Nanobody replacements against a Rhodococcus DUF6508 protein

The starting design is a 126-residue nanobody modelled against a DUF6508 domain-containing protein from Rhodococcus. All structures and outcomes here are computed rather than measured, with each effect drawn from a comparison of predicted interfaces.

Target sequence: MVTVRDDAPFQAVLDAMTPRDWEELRKLLQRIDDHGAPFAPRPESSTVSDAADARAYPMGGPIVDEAMTFLYDREFIVPFDWPAWDGKAAVEQGDLEAIGSGTAEDCLRYLTVIGRADRLMTGFIVSAFDRRLVQTALHRLLEIMGGDR

Starting design: QVQLQESGGGLVQPGSSLRLSCAASGFTFSDYIMHWVRQAPGKGPEWVSIILPKRGATNYATSVKGRFSISRDNPSKTLYLQMNSLRPEDSAVYYCARAKDKDQPPYSGNLGSYYRGQGTQVTVSS

A model of the two together, with the target as the first chain:
């Protein structure tokens, strides 16, 4: 059995980020914060005529799509054994204090749990934005990596 | 039909350099994280390095950091390991490796299962 160092893939992702990448993330996160909840369409909305099933509402509009595109393009959604990771409980419980105080590598783990869990529970990503789970992990990451105040 | 073929090993003196290659076929190489693993006689396999598929982000085992460099060429489906300042303790059979599950391990698993080739022998003799 071969064991990759637990943090190696996350450290690789962080090492590949340029100052421009961090600035793009900062600007994107500011726009997410300015948008604010709700990111999900309201259930009583008449938008179901847009061919969307009520149970399969579109992911939280353009800002959520843009954010997830950035995360996937920068490889922030990193394969690891997230179902066995004890820290996933913070995502499940919405524990913003735990998420907001983690290491840079743990921030990527939280984001990975969120991205991967959506495969099992449609709409999990939009809920994570509404509950500020994504924003909290990204703010923490920028604090650690960007030299941010 | 996942196939990985390592080459480039040899017998060298300490302080020498070698470049290993791994030819991949039977899968979409550009979608997968790739690894180098080595196994010395009488020892278990040791992870050496990782490279991610999109941006070429890399990381290394502490024992090789600063001396080894992993790279990939997605169009030619080839993985490389540049090994500089070789030491006798680097002597091993080197394998390129791909995890069997691209996106997620099994719920109860880890990196565990992986594809590898037949390996290429590196011997650093003082």
């Amino acid at each position: 059995m071969v064991t990759v160092r637990d943090d190696a893939p996350f450290q690789a992702v962080l090492d590949a980020m340029t100052p421009r990448d961090w600035e793009e993330l900062r600007k994107l996160l500011q726009r997410i914060d300015d948008h604010g909840a709700p990111f999900a369409p309201r259930p009583e909305s008449s938008t179901v005529s847009d061919a969307a099933d009520a149970r399969a509402y579109p992911m939280g509009g353009p800002i959520v799509d843009e954010a997830m595109t950035f995360l996937y393009d920068r490889e922030f959604i990193v394969p690891f054994d997230w179902p066995a990771w004890d820290g996933k409980a913070a995502v499940e419980q919405g524990d913003l204090e735990a998420i907001g105080s983690g290491t840079a590598e743990d921030c990527l783990r939280y984001l990975t749990v969120i991205g991967r869990a959506d495969r099992l529970m449609t709409g999990f990503i939009v809920s994570a934005f509404d509950r500020r789970l994504v924003q909290t992990a990204l703010h923490r990451l920028l604090e650690i990596m960007g030299g941010d105040r | 039909q996942v196939q990985l073929q390592e080459s480039g090993g040899g017998l060298v003196q300490p302080g020498s350099s070698l470049r290993l290659s791994c030819a991949a076929s039977g899968f979409t190489f550009s979608d997968y994280i790739m690894h180098w693993v080595r196994q010395a006689p009488g020892k278990g396999p040791e992870w050496v390095s990782i490279i991610l598929p999109k941006r070429g982000a890399t990381n290394y085992a502490t024992s090789v950091k600063g001396r080894f460099s992993i790279s990939r060429d997605n169009p030619s489906k080839t993985l490389y390991l540049q090994m500089n300042s070789l030491r006798p303790e680097d002597s091993a059979v080197y394998y390129c490796a791909r995890a069997k599950d691209k996106d997620q391990p099994p719920y109860s698993g880890n990196l565990g299962s992986y594809y590898r080739g037949q390996g290429t022998q590196v011997t650093v003799s003082s």

Numbering is sequential along each chain, not by an antibody scheme. The binder's framework residues V37, P45 and W47 cover the target's N-terminal stretch, including V2 and V4. CDR2 rests against target P9, A12 and E75, with binder K54 and R55 forming salt bridges to target D73 and D21, respectively. In CDR3, D103 pairs with target R119. Each step alters the incumbent, meaning the best binder so far.

1. Is S108L an upgrade or a downgrade for binding? A large predicted upgrade, and it becomes the incumbent. This CDR3 serine only grazes target D81, whereas the leucine grazes target V2. A nonpolar side chain plausibly suits the valine, but so light a contact hardly explains the gain, and other contacts shift too.

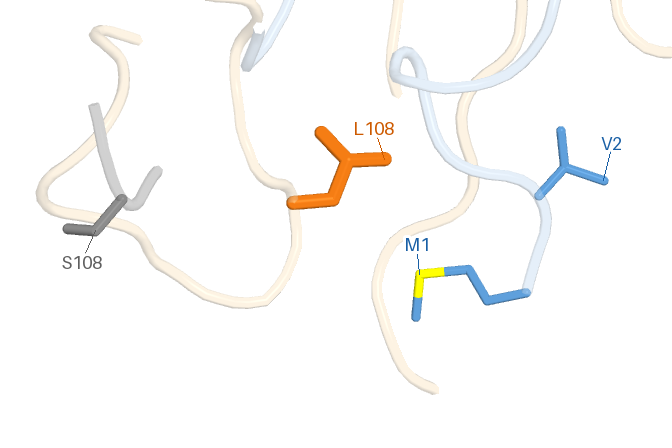
S108L near target M1 and V2, with the old binder laid onto the new pose (old side chain gray, new orange, target residues blue). In every panel, a dashed line is a polar contact in that particular model; the description keeps to bonds found in a majority of the models.

2. What does H35L do to affinity? It sharply reduces predicted affinity, so H35 stays. The CDR1 histidine lies against target V4, and with leucine the binder has no reliable placement. A flat ring may fit here better than a branched chain.

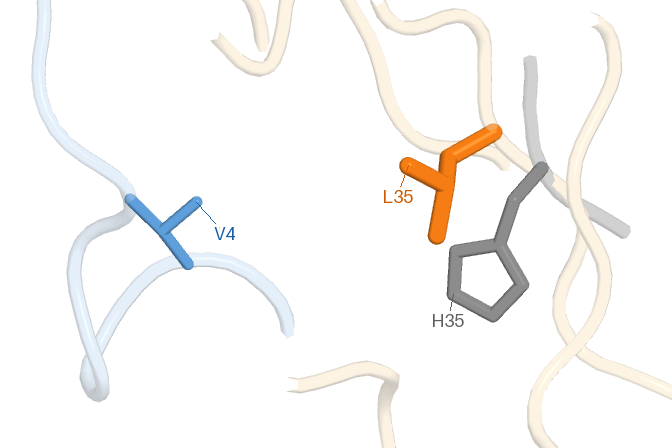
H35L beside target V4.

3. True or false: L52R would favor binding. False; it is predicted to disfavor binding strongly and is dropped. L52 in CDR2 rests on target E75. Although arginine could in principle pair with that glutamate, no convincing complex emerges, perhaps because the site cannot house a long, charged side chain.

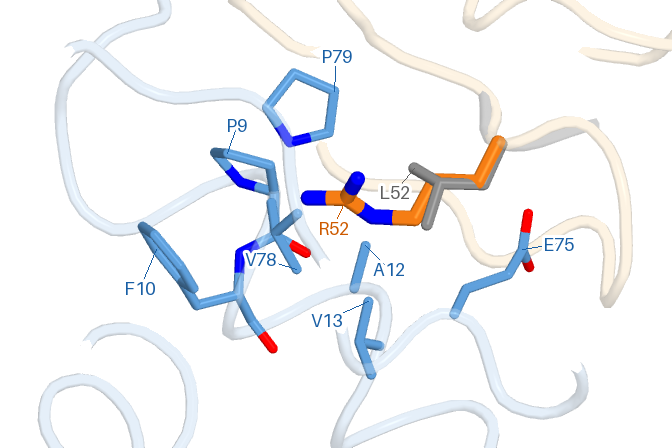
L52R laid onto the earlier pose, among target P9, A12, V13, E75 and V78.

4. Does K54R give a stronger binder, a weaker binder or no change? A weaker one, as modelled, so lysine remains. At this CDR2 position both residues form a salt bridge with target D73 and meet target E75 through packing and a backbone hydrogen bond. These unchanged contacts do not explain the loss.

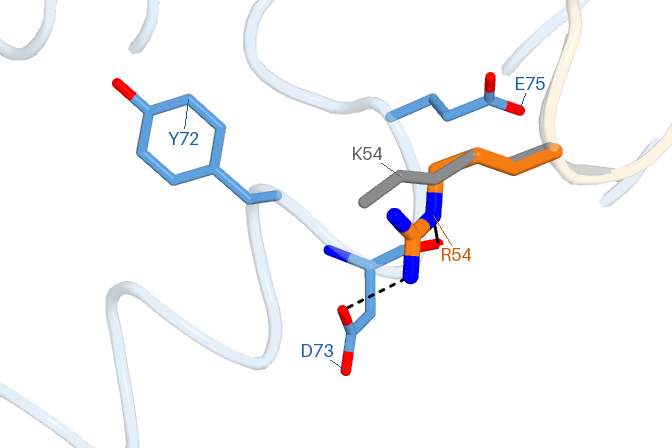
K54R with target Y72, D73 and E75.

5. Is the binder improved by H35Y? It appears not; predicted binding is about the same, and the incumbent stands. Tyrosine keeps the CDR1 contact with target V4, while binder N59 adds hydrogen bonds to target A8 and Q11 without evident benefit. Set beside the leucine result, this suggests that the position prefers an aromatic ring.

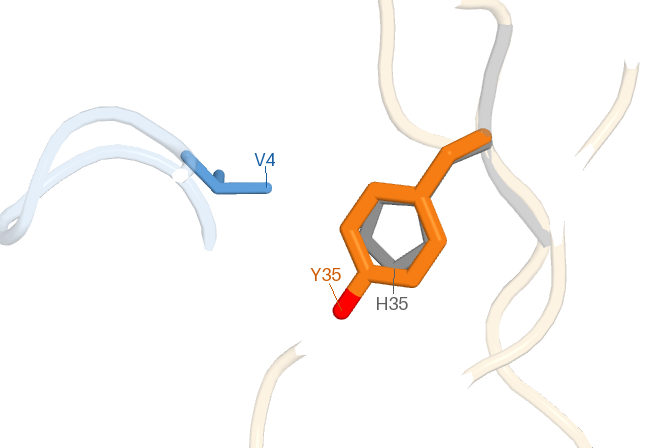
H35Y beside target V4.

6. What verdict would you give P53G? Unfavorable; computed binding falls steeply, and proline is kept. This CDR2 residue only brushes target E75, yet glycine leaves the binding mode uncertain. Proline restricts the backbone and glycine frees it, so the likely cost is in loop shape.

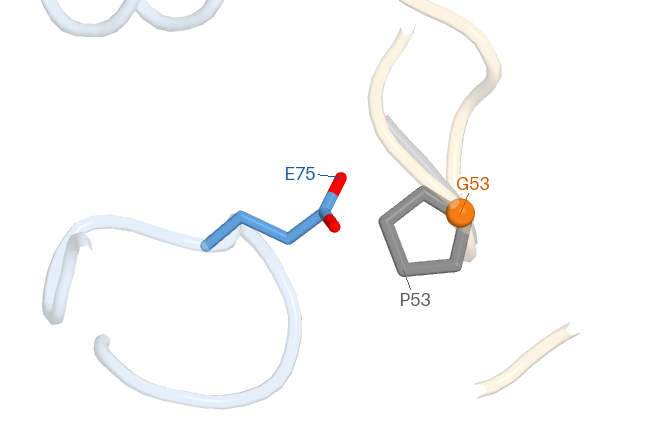
P53G near target E75.

7. Is R55K an upgrade or a downgrade? A large predicted downgrade, which is discarded. R55 in CDR2 forms a salt bridge with target D21, makes backbone hydrogen bonds involving target A16 and E75, and lies against target R74 despite their like charges. Lysine keeps the charge but yields no dependable pose, suggesting that arginine's flat group and extra hydrogen-bond donors matter.

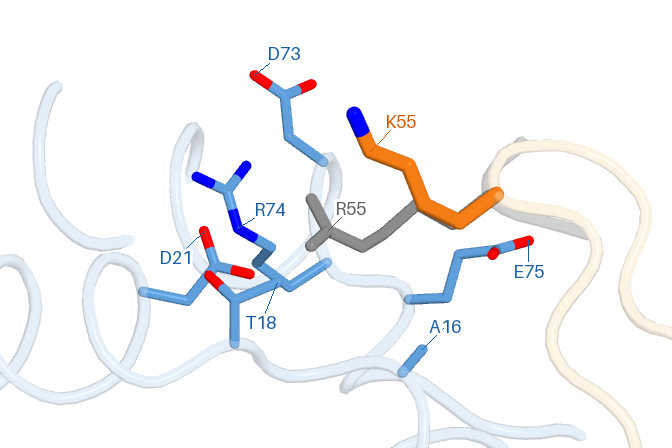
R55K among target A16, D21, R74 and E75.

8. What do K54N and Q104L together do to affinity? They greatly reduce it in the prediction, and neither is kept. Asparagine removes the CDR2 charge that pairs with target D73, while leucine replaces a CDR3 glutamine skimming the target loop around D81. The variant cannot be placed reliably, and neither replacement can be blamed alone.

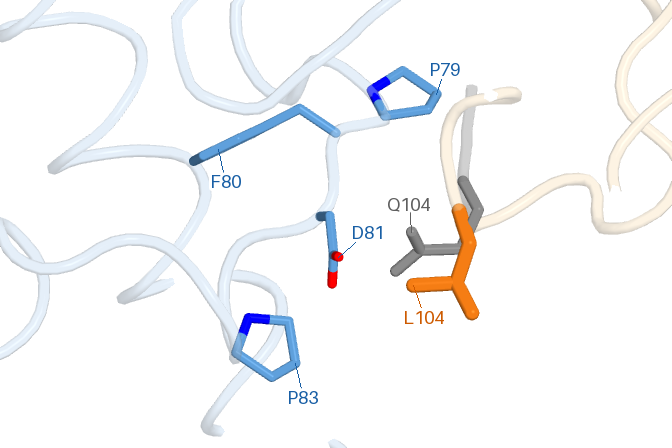
Q104L near target P79, F80, D81 and P83.

9. True or false: L52V would favor binding. False; modelled binding is far worse, so leucine stays. Valine is still hydrophobic, but the pose in which L52 meets target E75 is no longer confidently found. Since arginine also fails, leucine's particular size and shape seem important.

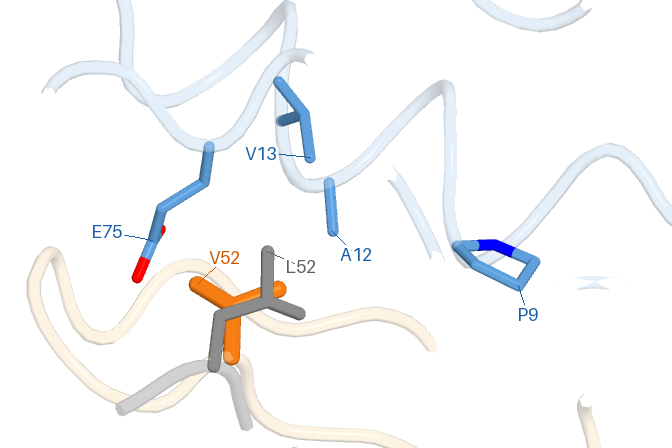
L52V among target P9, A12, V13 and E75.

10. Where do T58S and Y107H together belong: stronger binder, weaker binder or no change? Stronger, by prediction, and both are carried forward. Position 58 in CDR2 grazes target A12 before and after, while position 107 in CDR3 gives up a faint contact with target D81. Binder N59 gains a hydrogen bond to the backbone of target A8, which may help, but this step cannot separate the two replacements.

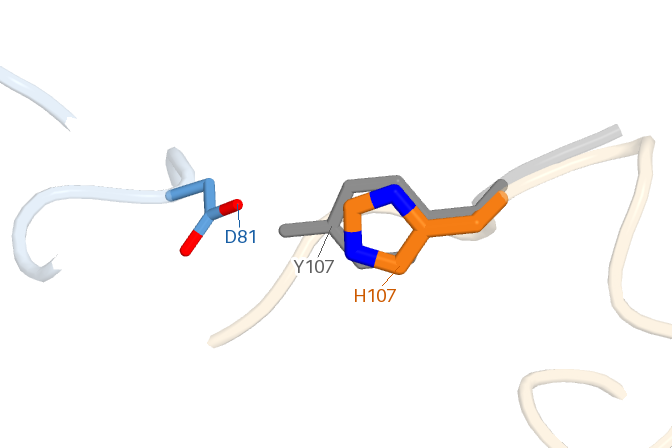
Y107H near target D81.

11. Is the binder improved by D103K? It appears not; expected binding worsens, and aspartate is retained. D103 in CDR3 forms salt bridges with target R116 and R119. Lysine still touches R116 but brings positive charge close to both arginines, so repulsion probably replaces attraction.

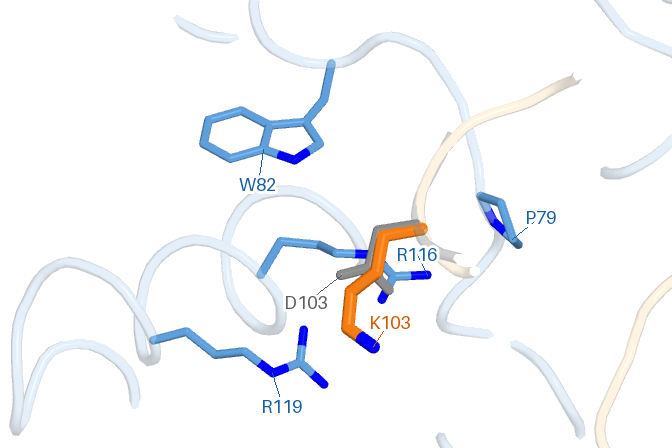
D103K with target P79, W82, R116 and R119.

12. What verdict does P106T earn? Favorable; predicted binding goes up, making this the incumbent. The CDR3 proline hardly reaches target V4, whereas threonine settles against target P9. Binder H35, V37 and N59 gain packing on target V4, V2 and A12, respectively. The closer fit may outweigh the losses, which include binder K54's salt bridge to target D73.

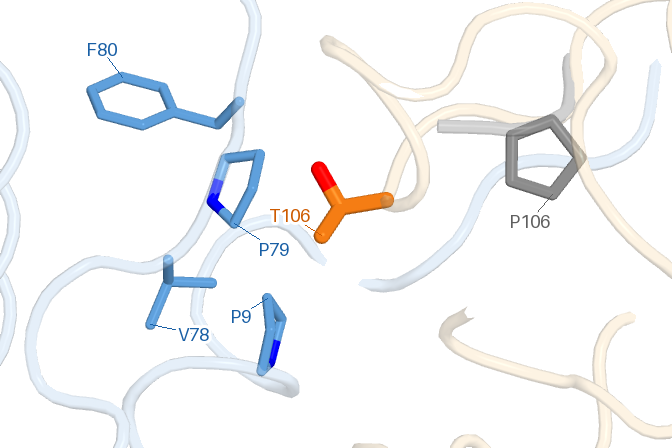
P106T near target P9, V78, P79 and F80, with the old binder laid onto the new pose.

13. Are I50F and R55V together an upgrade or a downgrade? A large computed downgrade, and both CDR2 replacements are dropped. The binder sits differently, with position 50 moving from target P9 to V78 and P79. Binder V55 meets target A12, A16 and E75 but cannot form the salt bridge to target D21. Added bulk, the missing arginine or both could be responsible.

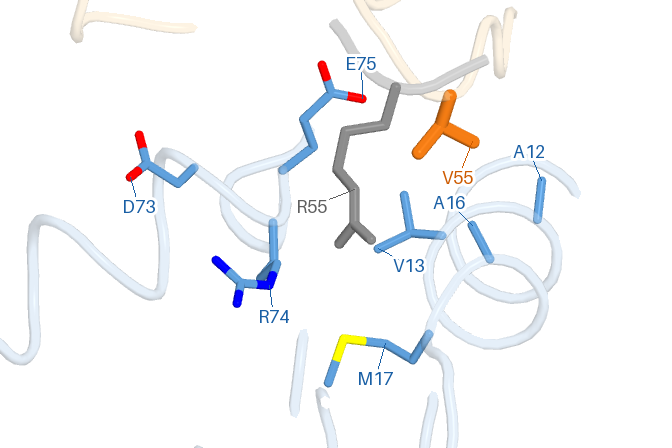
R55V among target A12, A16, R74 and E75.

14. What does S58T do to affinity? It lowers predicted affinity greatly, so serine stays. Either residue only brushes target A12, which explains little. Elsewhere, binder K54 regains its salt bridge to target D73 but loses a hydrogen bond to the backbone of target Y72, and binder V37 and Q104 lose packing on target V2 and D81. Threonine's extra methyl may disturb how CDR2 seats in this incumbent.

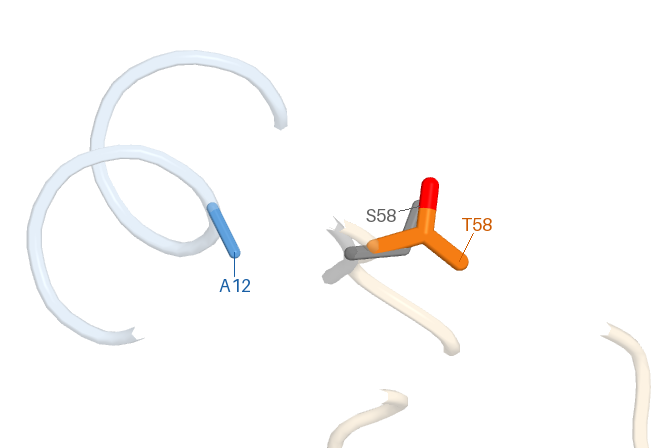
S58T beside target A12.

15. True or false: K54E with Q104R would favor binding. False; the pair is predicted to weaken it severely and is rejected. In the incumbent, K54 engages target Y72 and E75, and Q104 leans on target D81. The variant has no trustworthy pose. Glutamate may be repelled by target D73 and E75, though its effect cannot be separated from the arginine's.

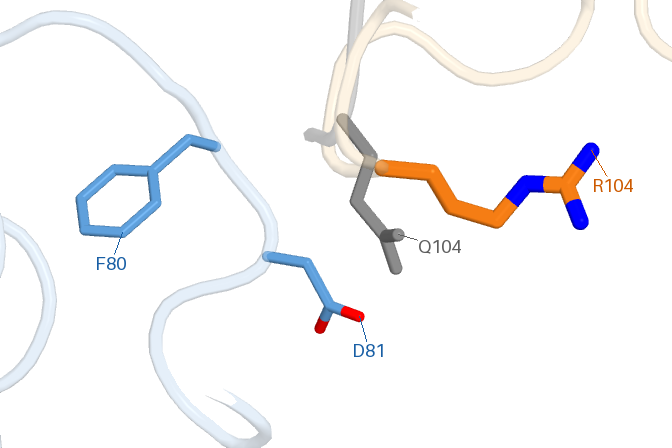
Q104R laid onto the earlier pose, near target F80 and D81.

The best design is the one from step 12. It carries T58S, P106T, Y107H and S108L, has a confidently modelled interface, and is predicted to bind far better than the start.

Final design: QVQLQESGGGLVQPGSSLRLSCAASGFTFSDYIMHWVRQAPGKGPEWVSIILPKRGASNYATSVKGRFSISRDNPSKTLYLQMNSLRPEDSAVYYCARAKDKDQPTHLGNLGSYYRGQGTQVTVSS

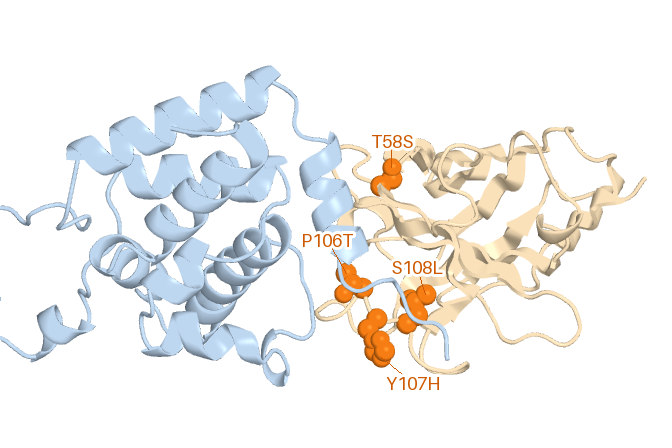
The whole final complex, with the target pale blue, the binder pale orange and side chains that differ from the start as orange spheres.

The predictions favor a largely nonpolar cover for the target's N-terminal stretch. Binder V37, P45, W47, L108 and Y114 gather around target V2 and V4, alongside a ring, histidine or tyrosine, at position 35. Binder I50 and T106 rest on target P9, while N59 and Y60 hydrogen-bond to target R5.

In CDR2 they favor leucine at 52, rigid proline at 53, lysine at 54, arginine at 55 facing target D21, and a small serine at 58. In CDR3 they favor an acidic residue at 103 facing target R119. They argue against positive charge at 103, leucine at 35 and glycine at 53, and against assuming that similar side chains are interchangeable in CDR2, where L52V, K54R, R55K and S58T all weaken modelled binding.